This site poses a chemical problem: acidic side chains, which are costly to pull out of water, lie beside exposed hydrophobic ones, which favor burial. The target is the Pru domain of rpn1302, a Schizosaccharomyces pombe homolog of the proteasomal ubiquitin receptor ADRM1, and the binder is an antibody Fv.

Target sequence: RGKYGLVSVKAGKLQRKPGTNILQADHRKGVIYMQMASDELLHFYWKERARVSREVEDDYIIFPEEAEFIKIDECTTGRVYALKFKSSSQIHFYWMQEYSDEKDKETASLINQLIADP

Starting binder: VH: QVQLVQSGAEVKKPGSSVKVSCKASGYTFTSQYISWVRQAPGQGLEWIGGIFPGKGKANYNAKFQGRVTITVDKSTTTAYMELSSLRSEDTAVYFCARQAQGGTLNLLHVWGQGTTVTVSS VL: DIQMTQSPSSLSASVGDRVTITCKASQSIGTLLAWYQQKPGKAPKFLIYAASRLMSGVPDRFSGSGSGTDFTLTISSLQPEDFATYFCQQYKSLPITFGQGTKLEIK

In silico complex, binder last:
């Protein structure tokens, strides 16, 4: 178990503008990371990187195969991904903040591998 | 370790109210729903309602709408369920349960130990 | 609301028996069904999600199947600790609804 667990990636959040299909970037520098927590469940976390506290802002429990982390190709500005839940209309948007995009696809693949079989 | 620890048993008279507490520990309290479910003696399970502590917004089973209030205290990481105008058929064990936020909405994967409420004259 | 109907309401069986409990939804819920085990005086224990997937630590003798409206919990070889009441739950939509339960008793 590393500092941020099974996988981590620098990423910011995007928010859907109310009443539209337009995504607005949250300007904060954040991190996505995933862990098998003490409840023996897979958690997908987001927190602001500058925050000293271990407290996360978002904590999604993902049961095996219940979500997917997919690239949003319609966003021509690039590097936008979504955590999309299969059993609901719930979807959460992220933009990758690593210096280079070279590992974005590999990181998304690892996230999906963990969701399928943690 | 994730735990939900509930307040002790209550004996109430018809027409009164009961407020059951559910102390959560071992996770970020504001990140997961808490649901309340009851079970009358020898009966099945009945969902009462739930609350998302991060927003403080509660949802209720229509059967209980108007008699139940679900609240949270973030500073003590405690959820509360208050049921008013008690009747004998409200005699049951009341459970709180943690419900995942996200795609597994409505799935109750961690349960409190239960609180017995007895309504009798 | 989505109604969940279990059958049978009770069942007597011996250690080593194979038992099957069914659960029917009043409308399609896909695979969004969970199974719980409850012993007297205890909270329900979460066994199965997504109709067929076992929680960590649940013995392999438990299995679930089904999709749409018809679902089955099977215990392939009963053990003494399996005598309990079993509930299904749909988690497609609110309000959360459960089957009425199946009490599994020792013969």
């Amino acid at each position: 178990r590393g500092k941020y667990g099974l996988v981590s990636v620098k990423a910011g959040k995007l928010q859907r503008k109310p009443g539209t299909n337009i995504l607005q970037a949250d300007h904060r520098k954040g991190v996505i990371y995933m862990q098998m927590a003490s409840d023996e469940l897979l958690h997908f976390y987001w927190k602001e990187r500058a925050r000293v506290s271990r407290e996360v802002e978002d904590d999604y429990i993902i049961f095996p195969e219940e979500a997917e982390f997919i690239k949003i190709d319609e966003c021509t500005t690039g590097r936008v991904y979504a955590l999309k839940f299969k059993s609901s209309s719930q979807i959460h948007f992220y933009w990758m903040q690593e210096y280079s995009d070279e590992k974005d696809k590999e990181t998304a693949s690892l996230i999906n591998q963990l969701i399928a079989d943690p | 370790q994730v735990q939900l620890v509930q307040s002790g048993a209550e004996v109430k008279k018809p027409g009164s109210s009961v407020k059951v507490s559910c102390k959560a520990s071992g996770y970020t309290f504001t990140s997961q729903y808490i649901s309340w479910v009851r079970q009358a003696p020898g009966q099945g399970l009945e969902w009462i309602g739930g609350i998302f502590p991060g927003k403080g917004k509660a949802n209720y089973n229509a059967k209980f709408q108007g008699r139940v209030t679900i609240t949270v205290d973030k500073s003590t990481t405690t959820a509360y369920m208050e049921l008013s105008s008690l009747r004998s058929e409200d005699t049951a064990v009341y459970f709180c349960a943690r419900q995942a936020q996200g795609g597994t909405l409505n799935l109750l994967h961690v349960w409190g130990q239960g609180t017995t409420v007895t309504v009798s004259s | 609301d989505i109604q969940m109907t279990q059958s049978p309401s009770s069942l007597s069986a011996s250690v080593g028996d194979r038992v099957t409990i069914t659960c029917k939804a009043s409308q399609s819920i896909g695979t969004l069904l969970a199974w719980y085990q409850q012993k007297p005086g205890k909270a329900p224990k979460f066994l199965i999600y997504a109709a067929s997937r076992l929680m960590s630590g649940v013995p392999d003798r438990f299995s679930g199947s089904g999709s749409g409206t018809d679902f089955t919990l099977t215990i392939s070889s009963l053990q003494p600790e399996d005598f309990a009441t079993y509930f299904c739950q749909q988690y497609k939509s609110l309000p959360i609804t459960f089957g009425q339960g199946t009490k599994l008793e020792i013969k």

All structures and outcomes here are computed predictions, untested by experiment. Binder residues carry HC (heavy chain) or LC (light chain), and residues without a prefix belong to the target. Numbering runs sequentially along each chain. Each design modifies the running best, initially the starting binder.

## Design 1

Problem: HC L105, in CDR-H3, has no stable target contact. Does HC L105S sacrifice predicted binding strength?

Solution: No, predicted strength improves, and this becomes the running best. Serine makes no lasting contact either, so contacts do not explain the gain.

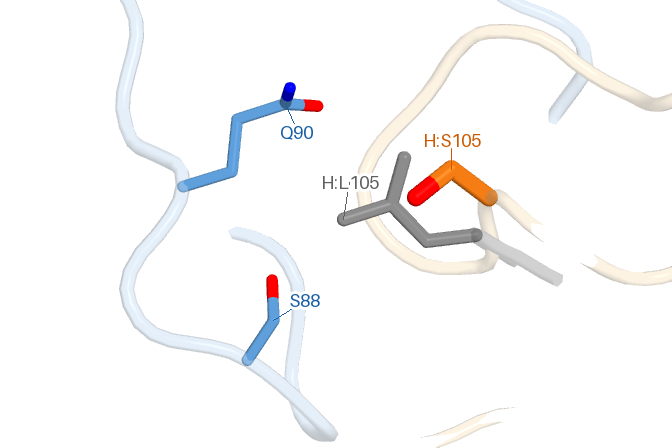
HC L105S is shown with the old side chain gray, the new one orange, and target S88 and Q90 blue. Each close-up shows one of several predicted models, with close polar atoms joined by dashes; only those that persist from model to model count as bonds in the text.

## Design 2

Problem: In CDR-H1, HC S31 and HC Q32 hydrogen-bond to D59, and the glutamine also touches I61. HC S105 has no regular partner. Does HC S31L/Q32H/S105D lose modelled affinity?

Solution: No, it gains modelled affinity, and all three mutations carry forward. Leucine trades a hydrogen bond for packing along V56, E57, D58 and D59. Histidine keeps the D59 bond and I61 contact, aspartate hydrogen-bonds to Q90, and HC T104 now meets F63. Broader coverage probably helps, though no single mutation can be credited.

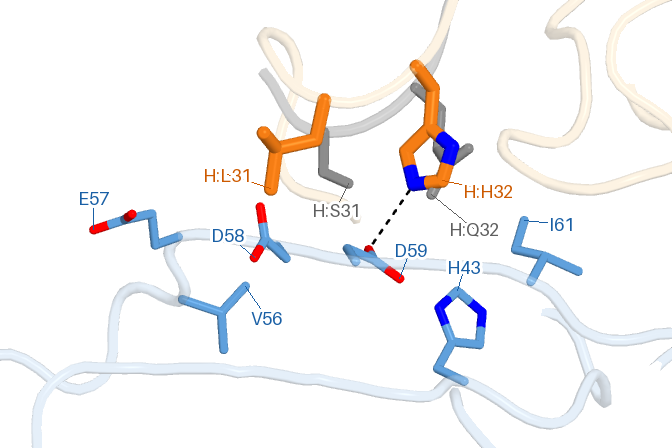
HC S31L/Q32H is shown with target V56 through D59 and I61.

## Design 3

Problem: In CDR-H3, HC R98 forms a salt bridge with D39, and the HC G102 backbone hydrogen-bonds to Q90. Framework residue LC Y49 lies against F63, P64 and E66 and hydrogen-bonds to the P64 backbone. Predict the consequence of HC R98H/G102R with LC Y49K for target engagement.

Solution: Predicted engagement is far weaker, and the design is dropped. No reliable pose emerges. Removing both a salt bridge and aromatic packing is a plausible cause.

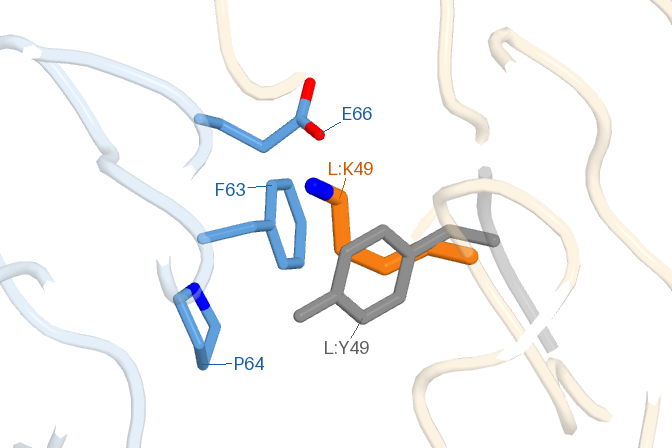
LC Y49K is shown with target F63, P64 and E66.

## Design 4

Problem: HC R98 pairs with D39, while LC Y49 covers F63, P64 and E66. Does HC R98K with LC Y49L give better predicted affinity than the running best?

Solution: No, predicted affinity is far poorer, with no dependable pose, and neither mutation stays. Lysine keeps the charge and leucine is hydrophobic, so shape may matter at one or both positions.

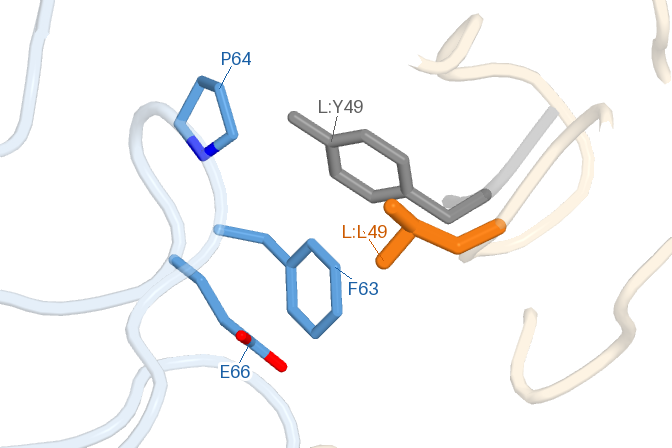
LC Y49L is shown with target F63, P64 and E66.

## Design 5

Problem: HC T28 in CDR-H1 grazes V56. In CDR-H3, HC G103 skims F85, S87 and S88, and HC H109 contacts L41 and F63. Does HC T28F/G103W/H109V sacrifice computed binding strength?

Solution: No, computed strength is preserved, and the running best stands. Phenylalanine reaches Y45, E55, V56 and D59, tryptophan finds no stable partner, and valine retains only L41. The new packing may be offset by losses, including the HC G102 bond to Q90.

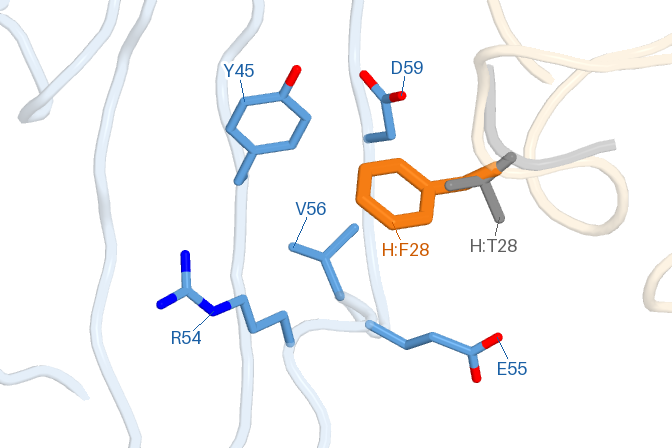
HC T28F is shown with target Y45, E55, V56 and D59.

## Design 6

Problem: HC T104 in CDR-H3 touches F63, while LC K92 in CDR-L3 has no persistent contact. Does HC T104F with LC K92D lose predicted affinity?

Solution: No, it gains predicted affinity and becomes the running best. Phenylalanine spans F63, E66 and S87, aspartate remains unengaged, and LC M55 now meets L41. LC Y49 loses its hydrogen bond and E66 contact. The larger ring may bury more surface, but the two mutations are not tested separately.

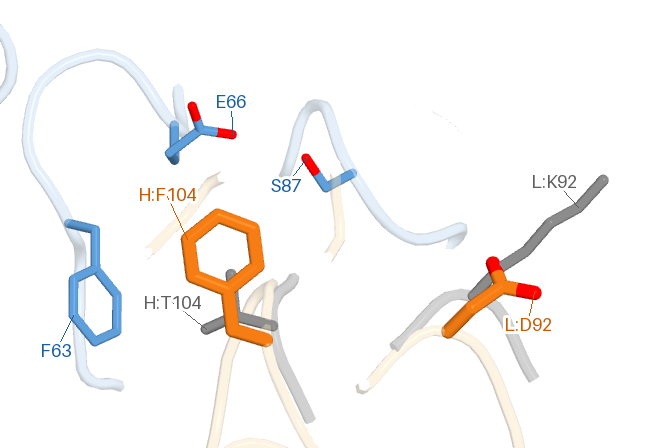
HC T104F and LC K92D are shown with target F63, E66 and S87.

## Design 7

Problem: LC R53 in CDR-L2 forms a salt bridge with E65. Predict the consequence of LC R53K for engagement.

Solution: Essentially no change is predicted, so arginine stays. Lysine pairs with both E65 and E66, suggesting that either cation suits this acidic loop.

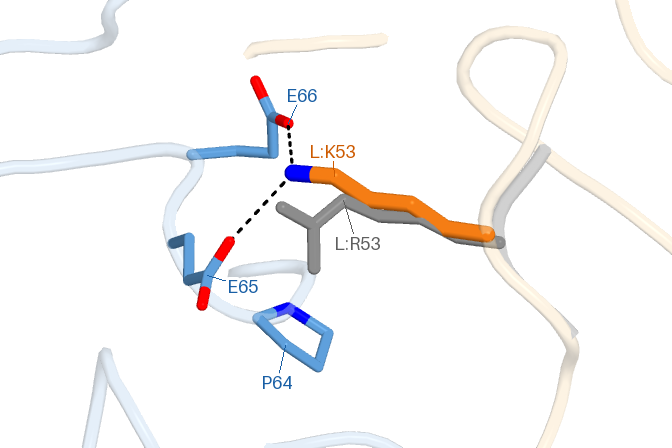
LC R53K is shown with target P64, E65 and E66.

## Design 8

Problem: HC Q101 in CDR-H3 rests on Y60 and shares a backbone hydrogen bond with I61. LC R53 pairs with E65. Does HC Q101S with LC R53K give better modelled affinity than the running best?

Solution: No, modelled affinity is poorer, and the pair is dropped. Serine keeps the backbone bond but loses Y60, while lysine bridges E65 and E66. Since LC R53K alone is neutral, serine is the likelier cause.

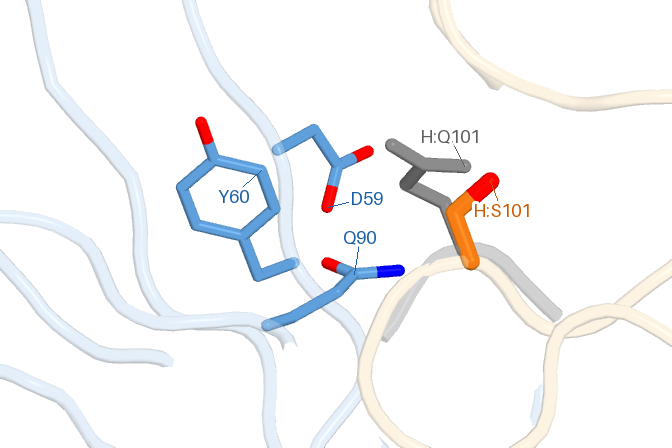
HC Q101S is shown with target D59, Y60 and Q90.

## Design 9

Problem: HC Q101 again starts against Y60 and I61. Does HC Q101S alone sacrifice predicted binding strength?

Solution: Probably yes, though this prediction is less certain, and glutamine stays. The I61 backbone bond survives while Y60 packing disappears, perhaps because serine is too short.

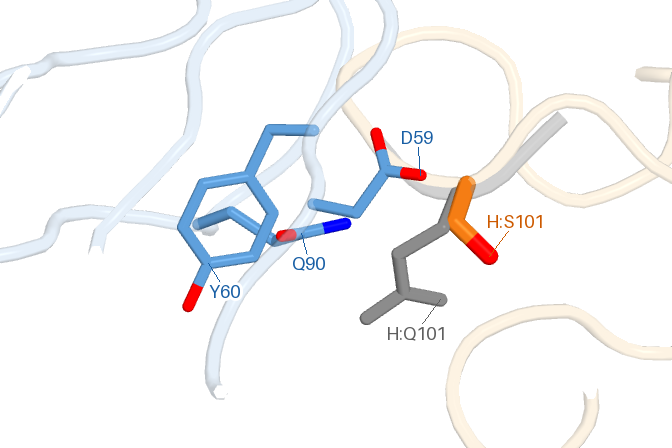
HC Q101S alone is shown with target D59, Y60 and Q90.

## Design 10

Problem: LC Y49 lies against F63 and P64. Does the LC Y49I variant lose computed affinity?

Solution: Yes, computed affinity falls, so tyrosine stays. Isoleucine touches only F63, and LC M55 loses L41. A flat ring may fit this patch better than a branched chain.

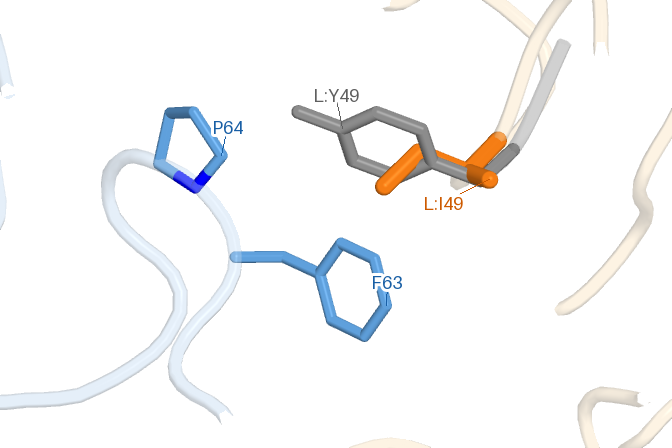
LC Y49I is shown with target F63 and P64.

## Design 11

Problem: HC H32 hydrogen-bonds to D59 and touches I61, while LC R53 pairs with E65. Predict the consequence of HC H32Y with LC R53K.

Solution: Expected engagement is about the same, and neither is adopted. Tyrosine keeps those contacts and adds a hydrogen bond to H43, while lysine pairs with E66. Packing lost by CDR-H3 at L41 and Y60 may cancel any benefit.

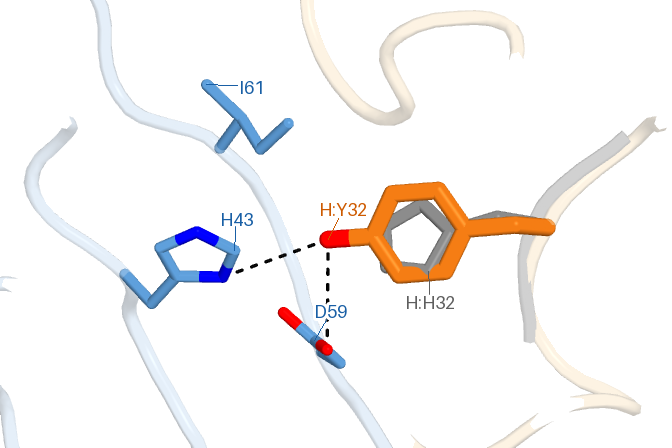
HC H32Y is shown with target H43, D59 and I61.

## Design 12

Problem: LC Y49 covers F63 and P64, and LC R53 bridges to E65. Does LC Y49V/R53T give better predicted affinity than the running best?

Solution: No, predicted affinity is far poorer, and both are discarded. Valine retains only F63, and threonine touches P64 without a salt bridge. Giving up both ring and charge at one target loop probably outweighs the new backbone hydrogen bonds from CDR-H3.

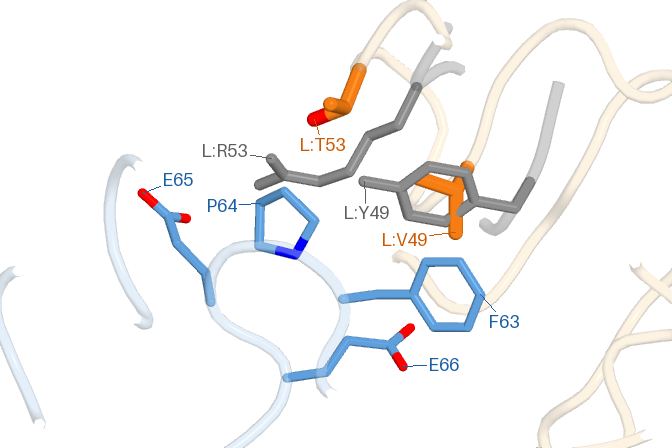
LC Y49V/R53T is shown with target F63 through E66.

## Design 13

Problem: HC A100 in CDR-H3 sits against I61 and F63. Does HC A100V sacrifice modelled binding strength?

Solution: No, modelled strength is preserved, and alanine remains. Valine touches the same pair, so the extra bulk seems tolerated without adding much.

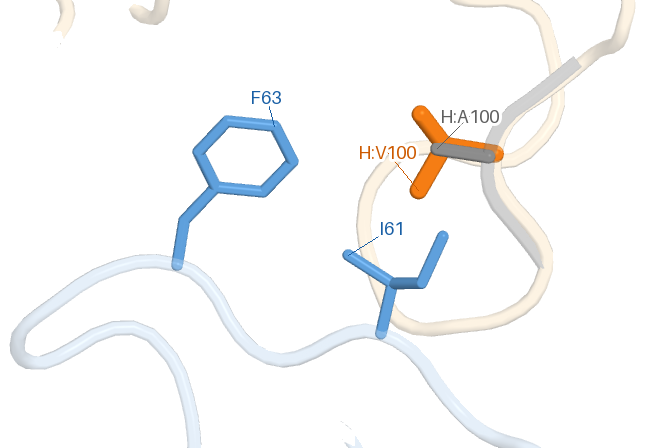
HC A100V is shown with target I61 and F63.

## Design 14

Problem: HC L31 lies along V56, E57, D58 and D59. Does the HC L31R variant lose predicted affinity?

Solution: Yes, predicted affinity drops, so leucine stays. Arginine hydrogen-bonds to the E57 backbone and touches D59 but forms no salt bridge. Despite its acidity, this stretch appears to reward packing over added charge.

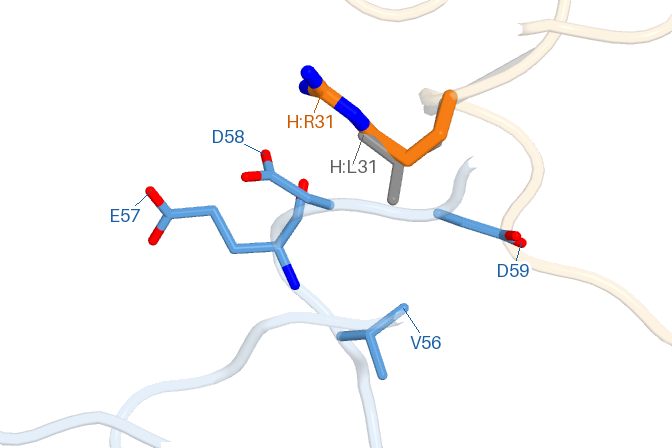
HC L31R is shown with target V56 through D59.

## Design 15

Problem: HC T28 brushes E55 and V56, the HC G102 backbone bonds to Q90, and HC F104 covers F63, E66 and S87. Predict the consequence of HC T28H/G102L/F104S.

Solution: Little change in engagement is predicted, and the running best holds. Histidine contacts Y45, V56 and D59, leucine only grazes Q90, and serine hydrogen-bonds to Q90. The new contacts may compensate for the missing phenylalanine.

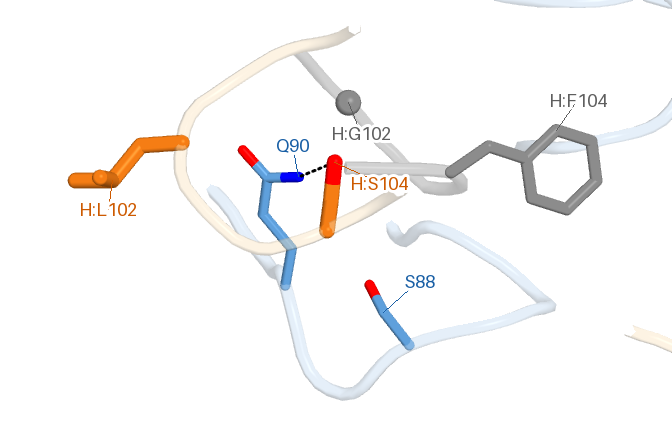
HC G102L/F104S is shown with target S88 and Q90, the old binder overlaid on the new pose.

## Design 16

Problem: HC Q101 engages Y60 and I61, HC F104 spans F63, E66 and S87, and LC Y49 covers F63 and P64. Does HC Q101I/F104V with LC Y49W give better computed affinity than the running best?

Solution: No, computed affinity is far poorer, and the design is set aside. With no trustworthy pose, the cause is uncertain, though reshaping two partners of F63 together may spoil the fit.

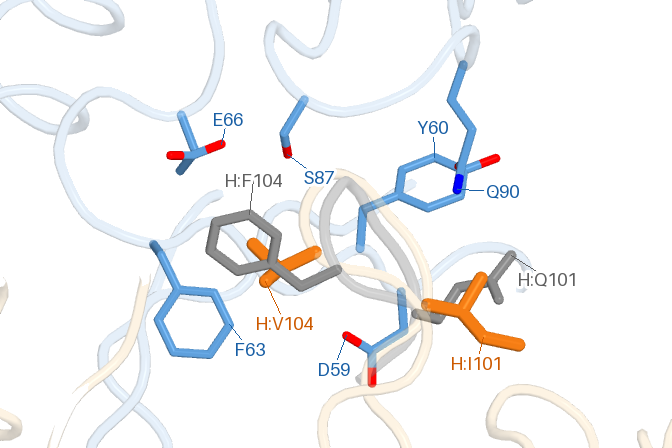
HC Q101I/F104V is shown with target Y60, F63, E66 and S87.

## Design 17

Problem: HC H109 rests against L41. Does HC H109F sacrifice predicted binding strength?

Solution: Yes, predicted strength falls, and histidine stays. Phenylalanine still touches L41, but contacts elsewhere with S38, F63 and P64 disappear, hinting that the larger ring shifts the interface.

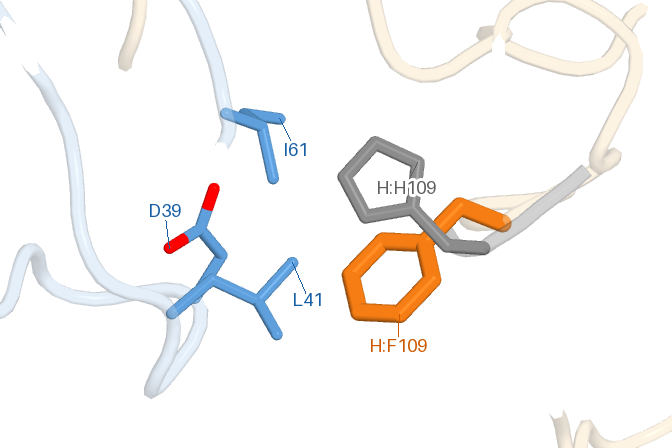
HC H109F is shown with target D39, L41 and I61.

## Design 18

Problem: LC L32 in CDR-L1 only just reaches S87. Does the LC L32H variant lose modelled affinity?

Solution: No, modelled affinity is preserved, and leucine remains. Histidine is equally peripheral, which probably explains the tolerance. LC R53 loses its E65 salt bridge without evident cost.

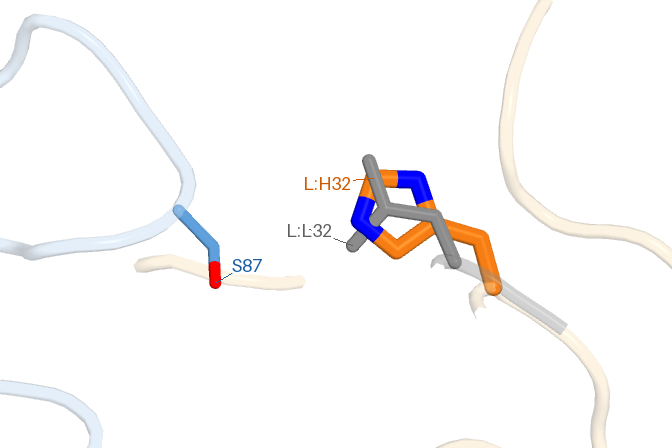
LC L32H is shown with target S87.

## Design 19

Problem: HC H32 hydrogen-bonds to D59 and touches I61, while LC M55 in CDR-L2 meets L41. Predict the consequence of HC H32R with LC M55F.

Solution: Predicted engagement is far weaker, and neither mutation is kept. No convincing pose remains to explain the loss, although either larger side chain could crowd the interface.

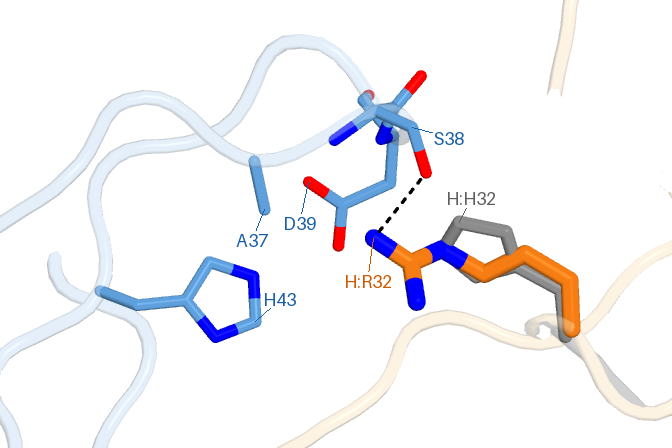
HC H32R is shown with target A37, S38, D39 and H43, the old binder overlaid on the new pose.

## What the predictions favor

The overall best is design 6, which carries HC S31L/Q32H/T104F/L105D and LC K92D. It is predicted to bind far better than the starting binder, with moderate confidence in the modelled interface.

Final binder: VH: QVQLVQSGAEVKKPGSSVKVSCKASGYTFTLHYISWVRQAPGQGLEWIGGIFPGKGKANYNAKFQGRVTITVDKSTTTAYMELSSLRSEDTAVYFCARQAQGGFDNLLHVWGQGTTVTVSS VL: DIQMTQSPSSLSASVGDRVTITCKASQSIGTLLAWYQQKPGKAPKFLIYAASRLMSGVPDRFSGSGSGTDFTLTISSLQPEDFATYFCQQYDSLPITFGQGTKLEIK

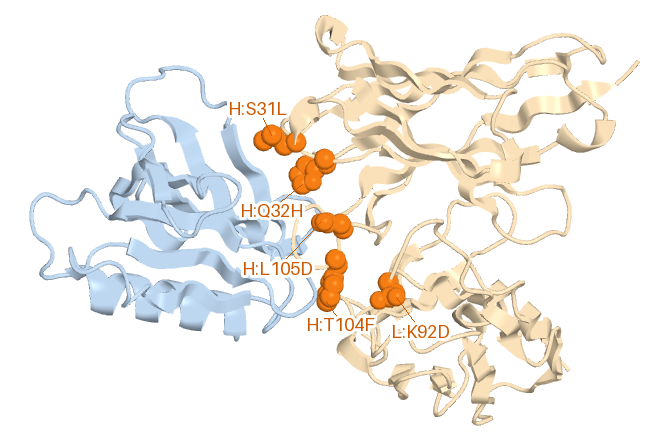
The final complex is shown with the target pale blue, the binder pale orange, and side chains that differ from the start as orange spheres.

The predictions favor covering the hydrophobic surface around I61, F63 and P64, using alanine or valine at HC 100, leucine at HC 107 and tyrosine at LC 49. Every design that replaces this tyrosine fares worse. HC F104 adds coverage, although a combination lacking it does about as well. Nearby, HC H109 and LC M55 cover L41.

From V56 to I61, the models favor leucine packing at HC 31, a hydrogen-bonding ring at HC 32, and probably glutamine's reach at HC 101. Polar contacts complete the interface: HC R98 pairs with D39, HC D105 and the HC G102 backbone bond to Q90, and arginine or lysine at LC 53 faces E65 and E66.

The predictions argue against arginine at HC 31, phenylalanine at HC 109 and an aliphatic residue at LC 49. They also suggest caution in replacing HC R98 or combining HC H32R with LC M55F, though that evidence comes only from grouped mutations. On this acidic site, they favor well-fitted packing and specifically paired charges over simply adding positive charge or bulk.